# Side-chain substitutions in a minibinder against a Leviviricetes coat protein

The target was a coat protein from Leviviricetes.

Target sequence: MSITSPISVVIGGTTWLLNKINNDAYGSEYFGSGADSEVTMKIRHTREKALADGTSYDRHNVEIRETVYPTDTSPQLERHCYVVLRNKRNDDKTAVVDTWEGLVDFLTDAHLADLAAWVN

Starting binder sequence: GKSEEYAKKLGLKEIPESELKKSEPNPNALPVEKGKYKAVLEQLGNNFYLRIYDINSPGKVRIYEADEKKFKELFEKFSKKEISEEDIKLLQ

Folding the sequences together gives this model.
Amino acid sequence: MSITSPISVVIGGTTWLLNKINNDAYGSEYFGSGADSEVTMKIRHTREKALADGTSYDRHNVEIRETVYPTDTSPQLERHCYVVLRNKRNDDKTAVVDTWEGLVDFLTDAHLADLAAWVN
Amino acid sequence: GKSEEYAKKLGLKEIPESELKKSEPNPNALPVEKGKYKAVLEQLGNNFYLRIYDINSPGKVRIYEADEKKFKELFEKFSKKEISEEDIKLLQ
Repeated sequence: MSITSPISVVIGGTTWLLNKINNDAYGSEYFGSGADSEVTMKIRHTREKALADGTSYDRHNVEIRETVYPTDTSPQLERHCYVVLRNKRNDDKTAVVDTWEGLVDFLTDAHLADLAAWVN
Repeated sequence: GKSEEYAKKLGLKEIPESELKKSEPNPNALPVEKGKYKAVLEQLGNNFYLRIYDINSPGKVRIYEADEKKFKELFEKFSKKEISEEDIKLLQ
């Protein structure tokens, strides 16, 4: 089972459809090209090395990268955002997702603008 | 120049960037990044394009138009990551 391609993201009011361009058992990569920039989304799952007490965590990395194409006067420019979501291997997945949703819900447009302006 | 001659040998015709205008982002595209170069193969309707640029420098983004046969050959190579940095460099 996999996330359905294409995925849809909205950036600055523009809807991007991103087709899957690569995948393996633990990850996938999605891509779209616009007039002035391109967007890649990468999803990667890894299992962290077990701790001394046998506890193991899984990691889920979701990354979006917009690359603004170079111009005659400017090199390419990257805009990059990623999250790492961790869970203990055998934890209650519903409870884990609830915790993750707390942070995601906090990241409103206003709070993201605050972060870009160095507000804490 | 050398890139134009090499492109012609491959059945590619350089076009100005203004001819590759799109009002919406295009999901029918595949990138390959090798060394300091990036290449993006695109299909827009019945037209087929290859965009090439140097990742770290201001400068010319080169755009080539390909016929359908050449596009299919390139698409297979892009999907398999069989395009080399040297191949891209020769078109820059």

All structures and binding outcomes described here came from computational prediction, and none was measured.

## 1. P25V and A29L

For the binder carrying P25V and A29L, predicted association was strongly disfavored relative to the starting design, which remained the running best. Binder Pro25 had rested against target Thr14 and Trp16, and binder Ala29 against target Phe31. The variant could not be placed reliably on the target. Losing proline may have loosened the loop, or leucine may have been too bulky beside the aromatic ring.

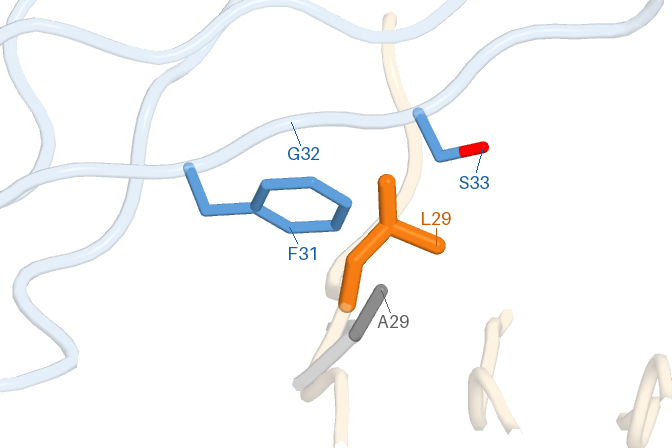
A29L near target Phe31, Gly32 and Ser33, with the old side chain gray, the new one orange and target residues blue. Dashes in these pictures mark polar contacts in a single prediction; a bond that most other predictions lack is treated as absent in the text.

## 2. R51M and Y53W

With R51M and Y53W, predicted affinity worsened sharply, and neither was kept. On the binder's third strand, Arg51 and Tyr53 had both packed against target Tyr69. Tyr53 had also touched target Pro70 and Gln76 and hydrogen-bonded to target Glu38. No dependable complex emerged, so the missing charge and hydroxyl remained only possible causes.

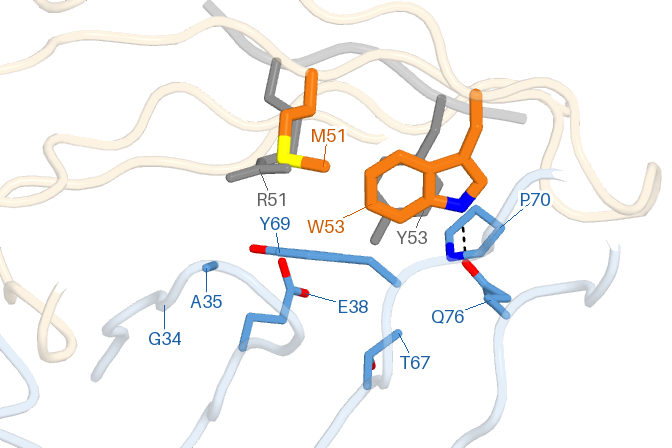
R51M and Y53W beside target Glu38, Tyr69, Pro70 and Gln76.

## 3. P31Q and V40L

The binder with P31Q and V40L was predicted to underperform the running best by a wide margin and was dropped. Binder Pro31 and Val40, on the first and second strands, had converged on target Phe31, with the proline also meeting target Ile21. The variant's placement was uncertain. A polar amide or a larger aliphatic group might have fitted this hydrophobic patch poorly.

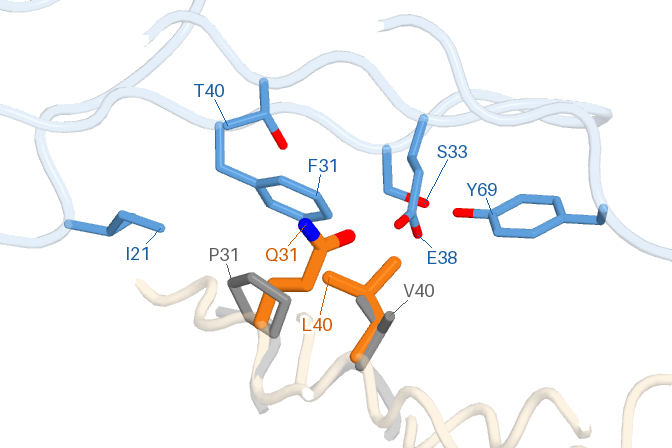
P31Q and V40L, overlaid on the earlier pose, near target Ile21 and Phe31.

## 4. L30A and V40R

For the variant carrying L30A and V40R, modelled association was heavily disfavored, leaving the running best unchanged. Binder Leu30 had covered target Ile21, and binder Val40 target Phe31. Alanine offered less nonpolar surface and arginine brought a charge to the same patch, but without a trustworthy pose neither effect could be traced.

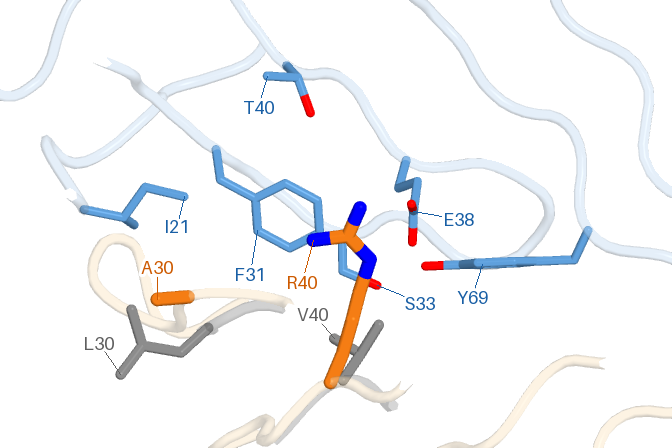
L30A and V40R, overlaid on the earlier pose, near target Ile21, Phe31 and Glu38.

## 5. P27F and K38E

After P27F and K38E, computed affinity fell steeply, and the pair was discarded. Binder Pro27 had lain against target Leu17 and Asn19, its backbone hydrogen-bonding to the latter, while binder Lys38 had formed a salt bridge with target Glu38. No clear binding mode remained. The charge reversal plausibly turned attraction into repulsion, although phenylalanine could also have disturbed the loop.

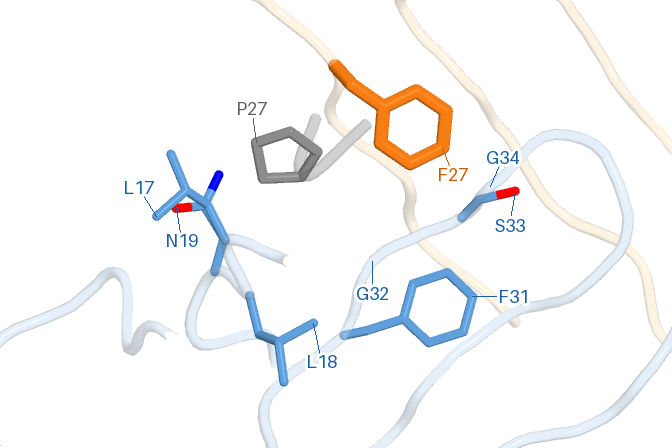
P27F, overlaid on the earlier pose, near target Leu17, Leu18 and Asn19.

## 6. E42Q and P58G

The binder with E42Q and P58G was predicted to outbind the running best by a large margin and took its place. On the binder's second strand, Glu42 had only grazed target Ser33, whereas Gln42 hydrogen-bonded to that serine and to the backbone of target Gly34. An amide can donate hydrogen bonds as a carboxylate cannot, and its neutrality may have suited a surface bearing target Asp36 and Glu38.

In a binder loop, Pro58 had touched target Thr73, Ser74 and Pro75, while Gly58 made no lasting contact. Binder Leu20 now met target Ala35, and binder Lys22 traded its hydrogen bonds with target Ser33 and Gly34 for a salt bridge to Asp36. Glutamine offered the more visible explanation, but neither substitution was tested alone.

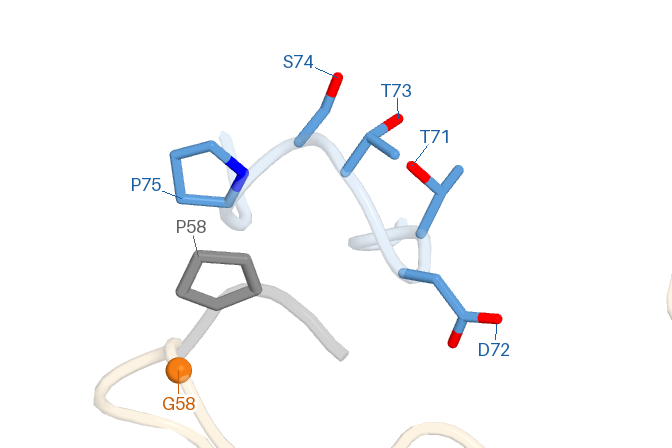
P58G beside target Thr73, Ser74 and Pro75.

## 7. P27Q and V40S

With P27Q and V40S, predicted association was strongly disfavored relative to the new running best, and both were rejected. Binder Pro27 had fitted against target Leu17 and Asn19, and binder Val40 against target Phe31. The variant found no convincing position, perhaps because compact nonpolar side chains had given way to polar ones, which are costly to bury.

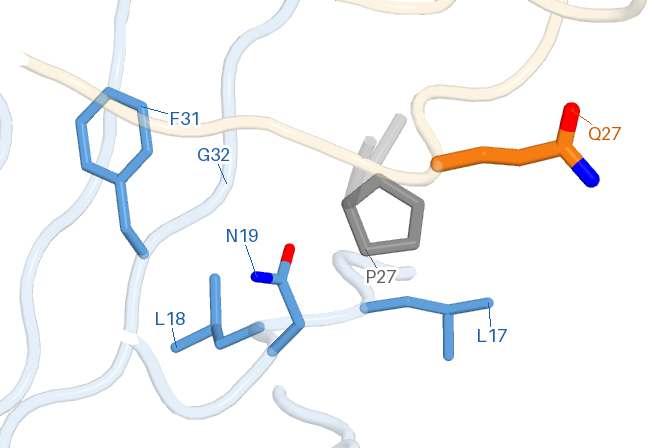
P27Q near target Leu17, Asn19 and Phe31.

## 8. L44I and I55T

L44I and I55T lowered the predicted affinity and were not retained. Binder Leu44 had lain across target Gly34 and Ala35, but Ile44 reached only the alanine. Binder residue 55 merely brushed target Gln76 before and after. Elsewhere, binder Pro25 lost target Gly34, and binder Glu17 left the vicinity of target Asp36 and met Thr71. Branching nearer the backbone may have made isoleucine a poorer cover for the target loop.

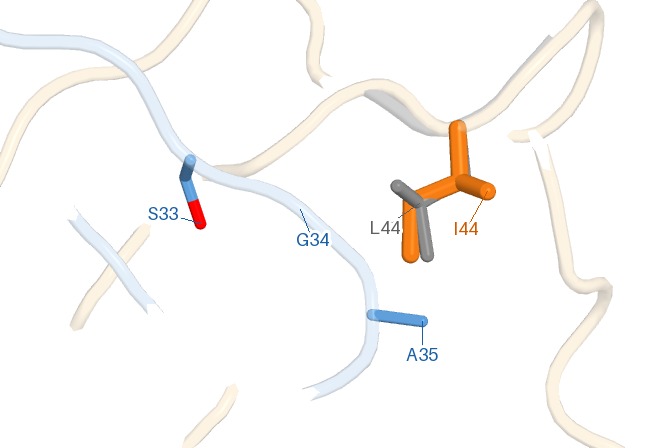
L44I beside target Ser33, Gly34 and Ala35.

## 9. Q42I and Y53P

The binder with Q42I and Y53P fell far short of the running best in predicted binding and was set aside. No reliable complex was obtained. Isoleucine could not reproduce the side-chain hydrogen bonds from binder Gln42 to target Ser33 and Gly34. Proline lacked the phenolic group with which binder Tyr53 had engaged target Tyr69, Pro70 and Gln76, and may also have distorted the third strand.

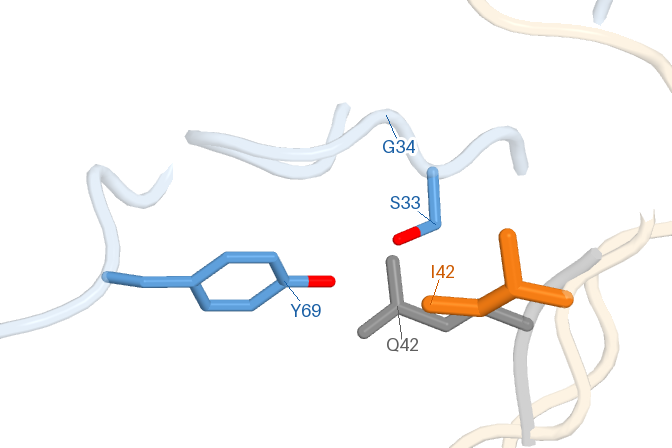
Q42I near target Ser33, Gly34 and Tyr69.

## 10. L30W and Y53L

For the binder carrying L30W and Y53L, computed association was disfavored, so the running best stood. Binder Trp30 met target Ile21, as leucine had. Binder Leu53 kept target Tyr69 but gave up Pro70 and the hydrogen bond to Gln76. Binder Asn26 and Pro27 also lost their backbone hydrogen bonds to target Ser33 and Asn19, respectively. New packing against target Pro6, Gly32 and Ser33 apparently did not compensate.

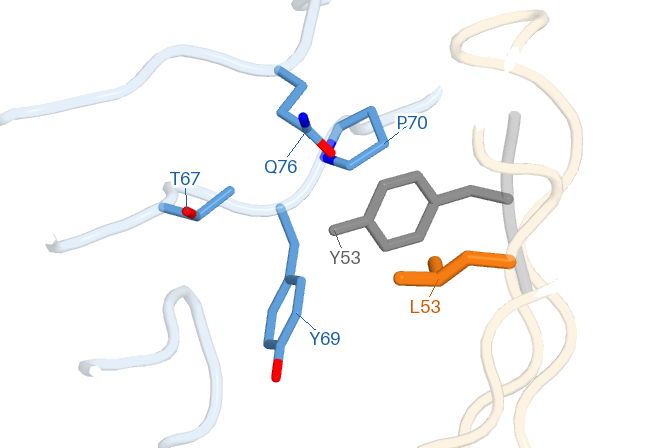
Y53L among target Thr67, Tyr69, Pro70 and Gln76.

## 11. N26H and L44Q

With N26H and L44Q, modelled affinity worsened greatly, and neither was carried forward. Binder His26 preserved the main-chain hydrogen bond to target Ser33. Binder Gln44 still covered target Gly34 and Ala35, adding a hydrogen bond to the latter's backbone. Binder Leu20 lost target Ala35, while binder Glu17 gained target Thr71. These modest changes did not explain so large a decline.

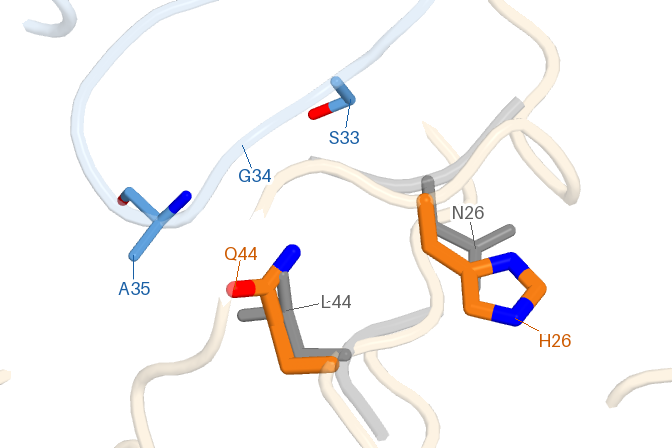
N26H and L44Q around target Ser33, Gly34 and Ala35.

## 12. P27W and P31I

The binder with P27W and P31I was expected to underperform the running best severely and was dropped. Binder Pro27 had contacted target Leu17 and Asn19, and binder Pro31 target Ile21 and Phe31; their replacements could not be located with confidence. Both were hydrophobic, which suggested that proline's shape or rigidity mattered at one or both sites.

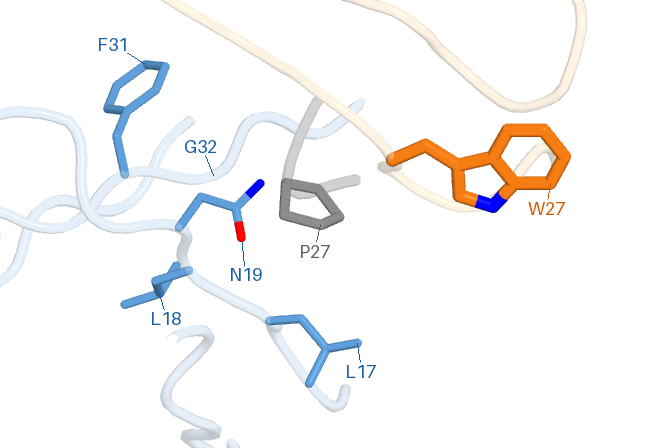
P27W, overlaid on the earlier pose, near target Leu17, Asn19 and Phe31.

## 13. E14L and S23T

For the binder carrying E14L and S23T, predicted association was favored over the running best, which it replaced. Both positions lay in binder loops. Residue 14 had no persistent target contact in either form, and Thr23, like serine, only skimmed target Ala35. The backbone of binder Val61 gained a hydrogen bond to target Asp72. The substituted residues' own contacts did not account for the improvement, which may have been indirect.

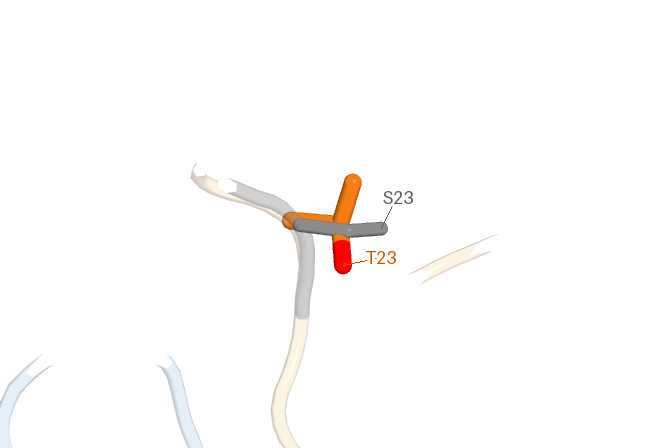
S23T, with no target residue close enough to be drawn.

## 14. N26L and A29Q

N26L and A29Q greatly reduced the predicted affinity and were discarded. Binder Asn26 had paired its backbone with that of target Ser33, and binder Ala29 had sat against target Phe31. The new interface was unresolved. As in variant 1, a larger residue at position 29 may have crowded the ring, though again another substitution accompanied it.

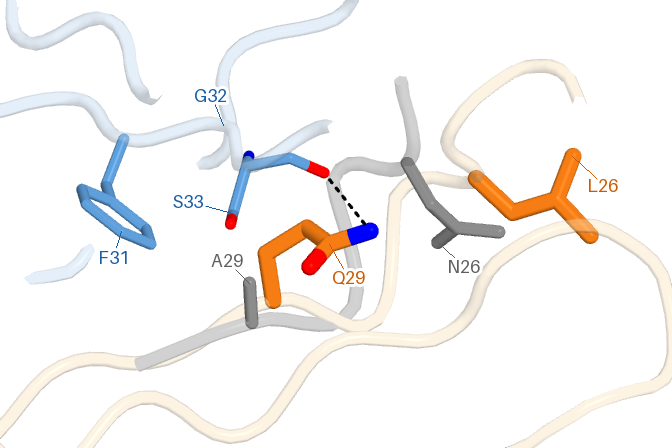
N26L and A29Q along target Phe31, Gly32 and Ser33.

## 15. N26D and K38M

The binder with N26D and K38M trailed the running best by far in computed binding and was not kept. Its orientation on the target was uncertain. Methionine could not preserve the salt bridge from binder Lys38 to target Glu38. Aspartate could in principle retain the backbone bond to target Ser33, but both substitutions made the binder more negative, probably a liability near an acidic surface.

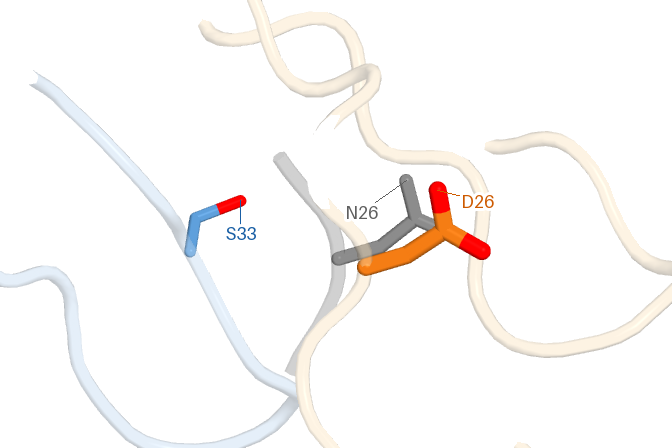
N26D next to target Ser33.

## 16. E17L and R51L

With E17L and R51L, modelled association was strongly disfavored, and the running best held. Binder Glu17 had sat near the like charge of target Asp36, while binder Arg51 had hydrogen-bonded to the backbone of target Ala35 and leaned on Tyr69. No credible pose resulted. Any relief of repulsion may have been outweighed by losing the arginine.

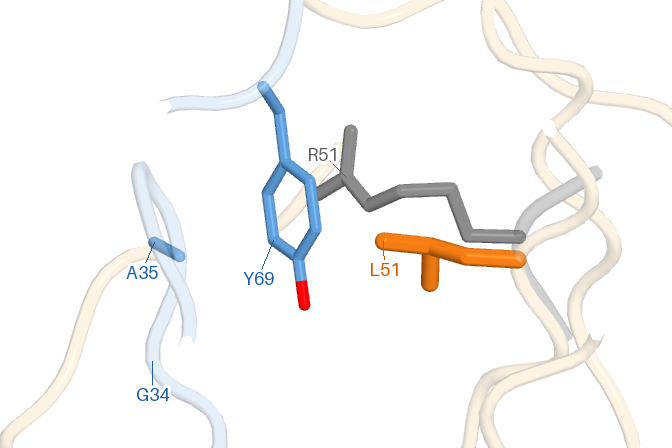
R51L near target Gly34, Ala35 and Tyr69.

## 17. P31T and R51K

After P31T and R51K, predicted affinity dropped sharply, and the pair was rejected. Binder Thr31 kept proline's contact with target Phe31 but lost Ile21. Binder Lys51 reproduced arginine's contacts with target Ala35 and Tyr69. Binder Val40 gained target Tyr69, while binder Val61 lost its bond to target Asp72. Poorer coverage of the hydrophobic patch was a plausible cause, although an effect of lysine could not be excluded.

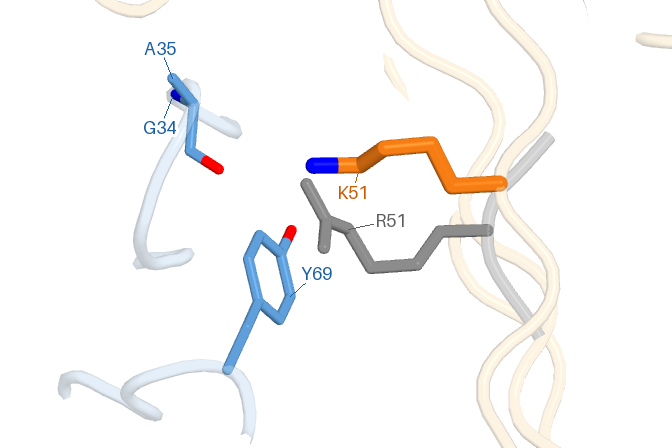
R51K near target Gly34, Ala35 and Tyr69.

## The final design and the target's preferences

The best design overall was variant 13, which carried E14L, S23T, E42Q and P58G. It had a confidently modelled interface and was predicted to bind far better than the starting design.

Final binder sequence: GKSEEYAKKLGLKLIPESELKKTEPNPNALPVEKGKYKAVLQQLGNNFYLRIYDINSGGKVRIYEADEKKFKELFEKFSKKEISEEDIKLLQ

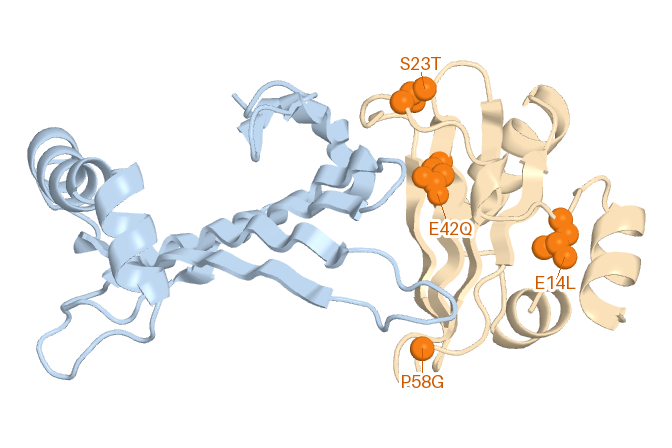
The final complex, with the target pale blue, the binder pale orange and the side chains that differ from the start as orange spheres.

Because substitutions came in pairs, preferences at single positions remained inferences. The predictions favored compact nonpolar binder residues over the target's strands: Pro25 on Thr14 and Trp16, Pro27 along Leu17 to Asn19, and Ala29, Leu30, Pro31 and Val40 over Ile21 and Phe31.

Around target Ser33 to Ala35, they favored binder Asn26 for backbone pairing, a neutral hydrogen-bonding amide at position 42 and leucine at 44. Binder Lys22 and Lys38 supplied positive partners for target Asp36 and Glu38. Binder Arg51, Tyr53 and Val61 combined packing on target Tyr69 to Thr71 with hydrogen bonds to target Ala35, Gln76 and Asp72, respectively.

The predictions disfavored variants that replaced the binder's prolines at 25, 27 or 31, enlarged Ala29, altered Val40 or Tyr53, or removed the positive charge at 38 or 51. They favored leaving these contacts intact and making changes in outlying loops and at a lightly engaged position within reach of the target's backbone.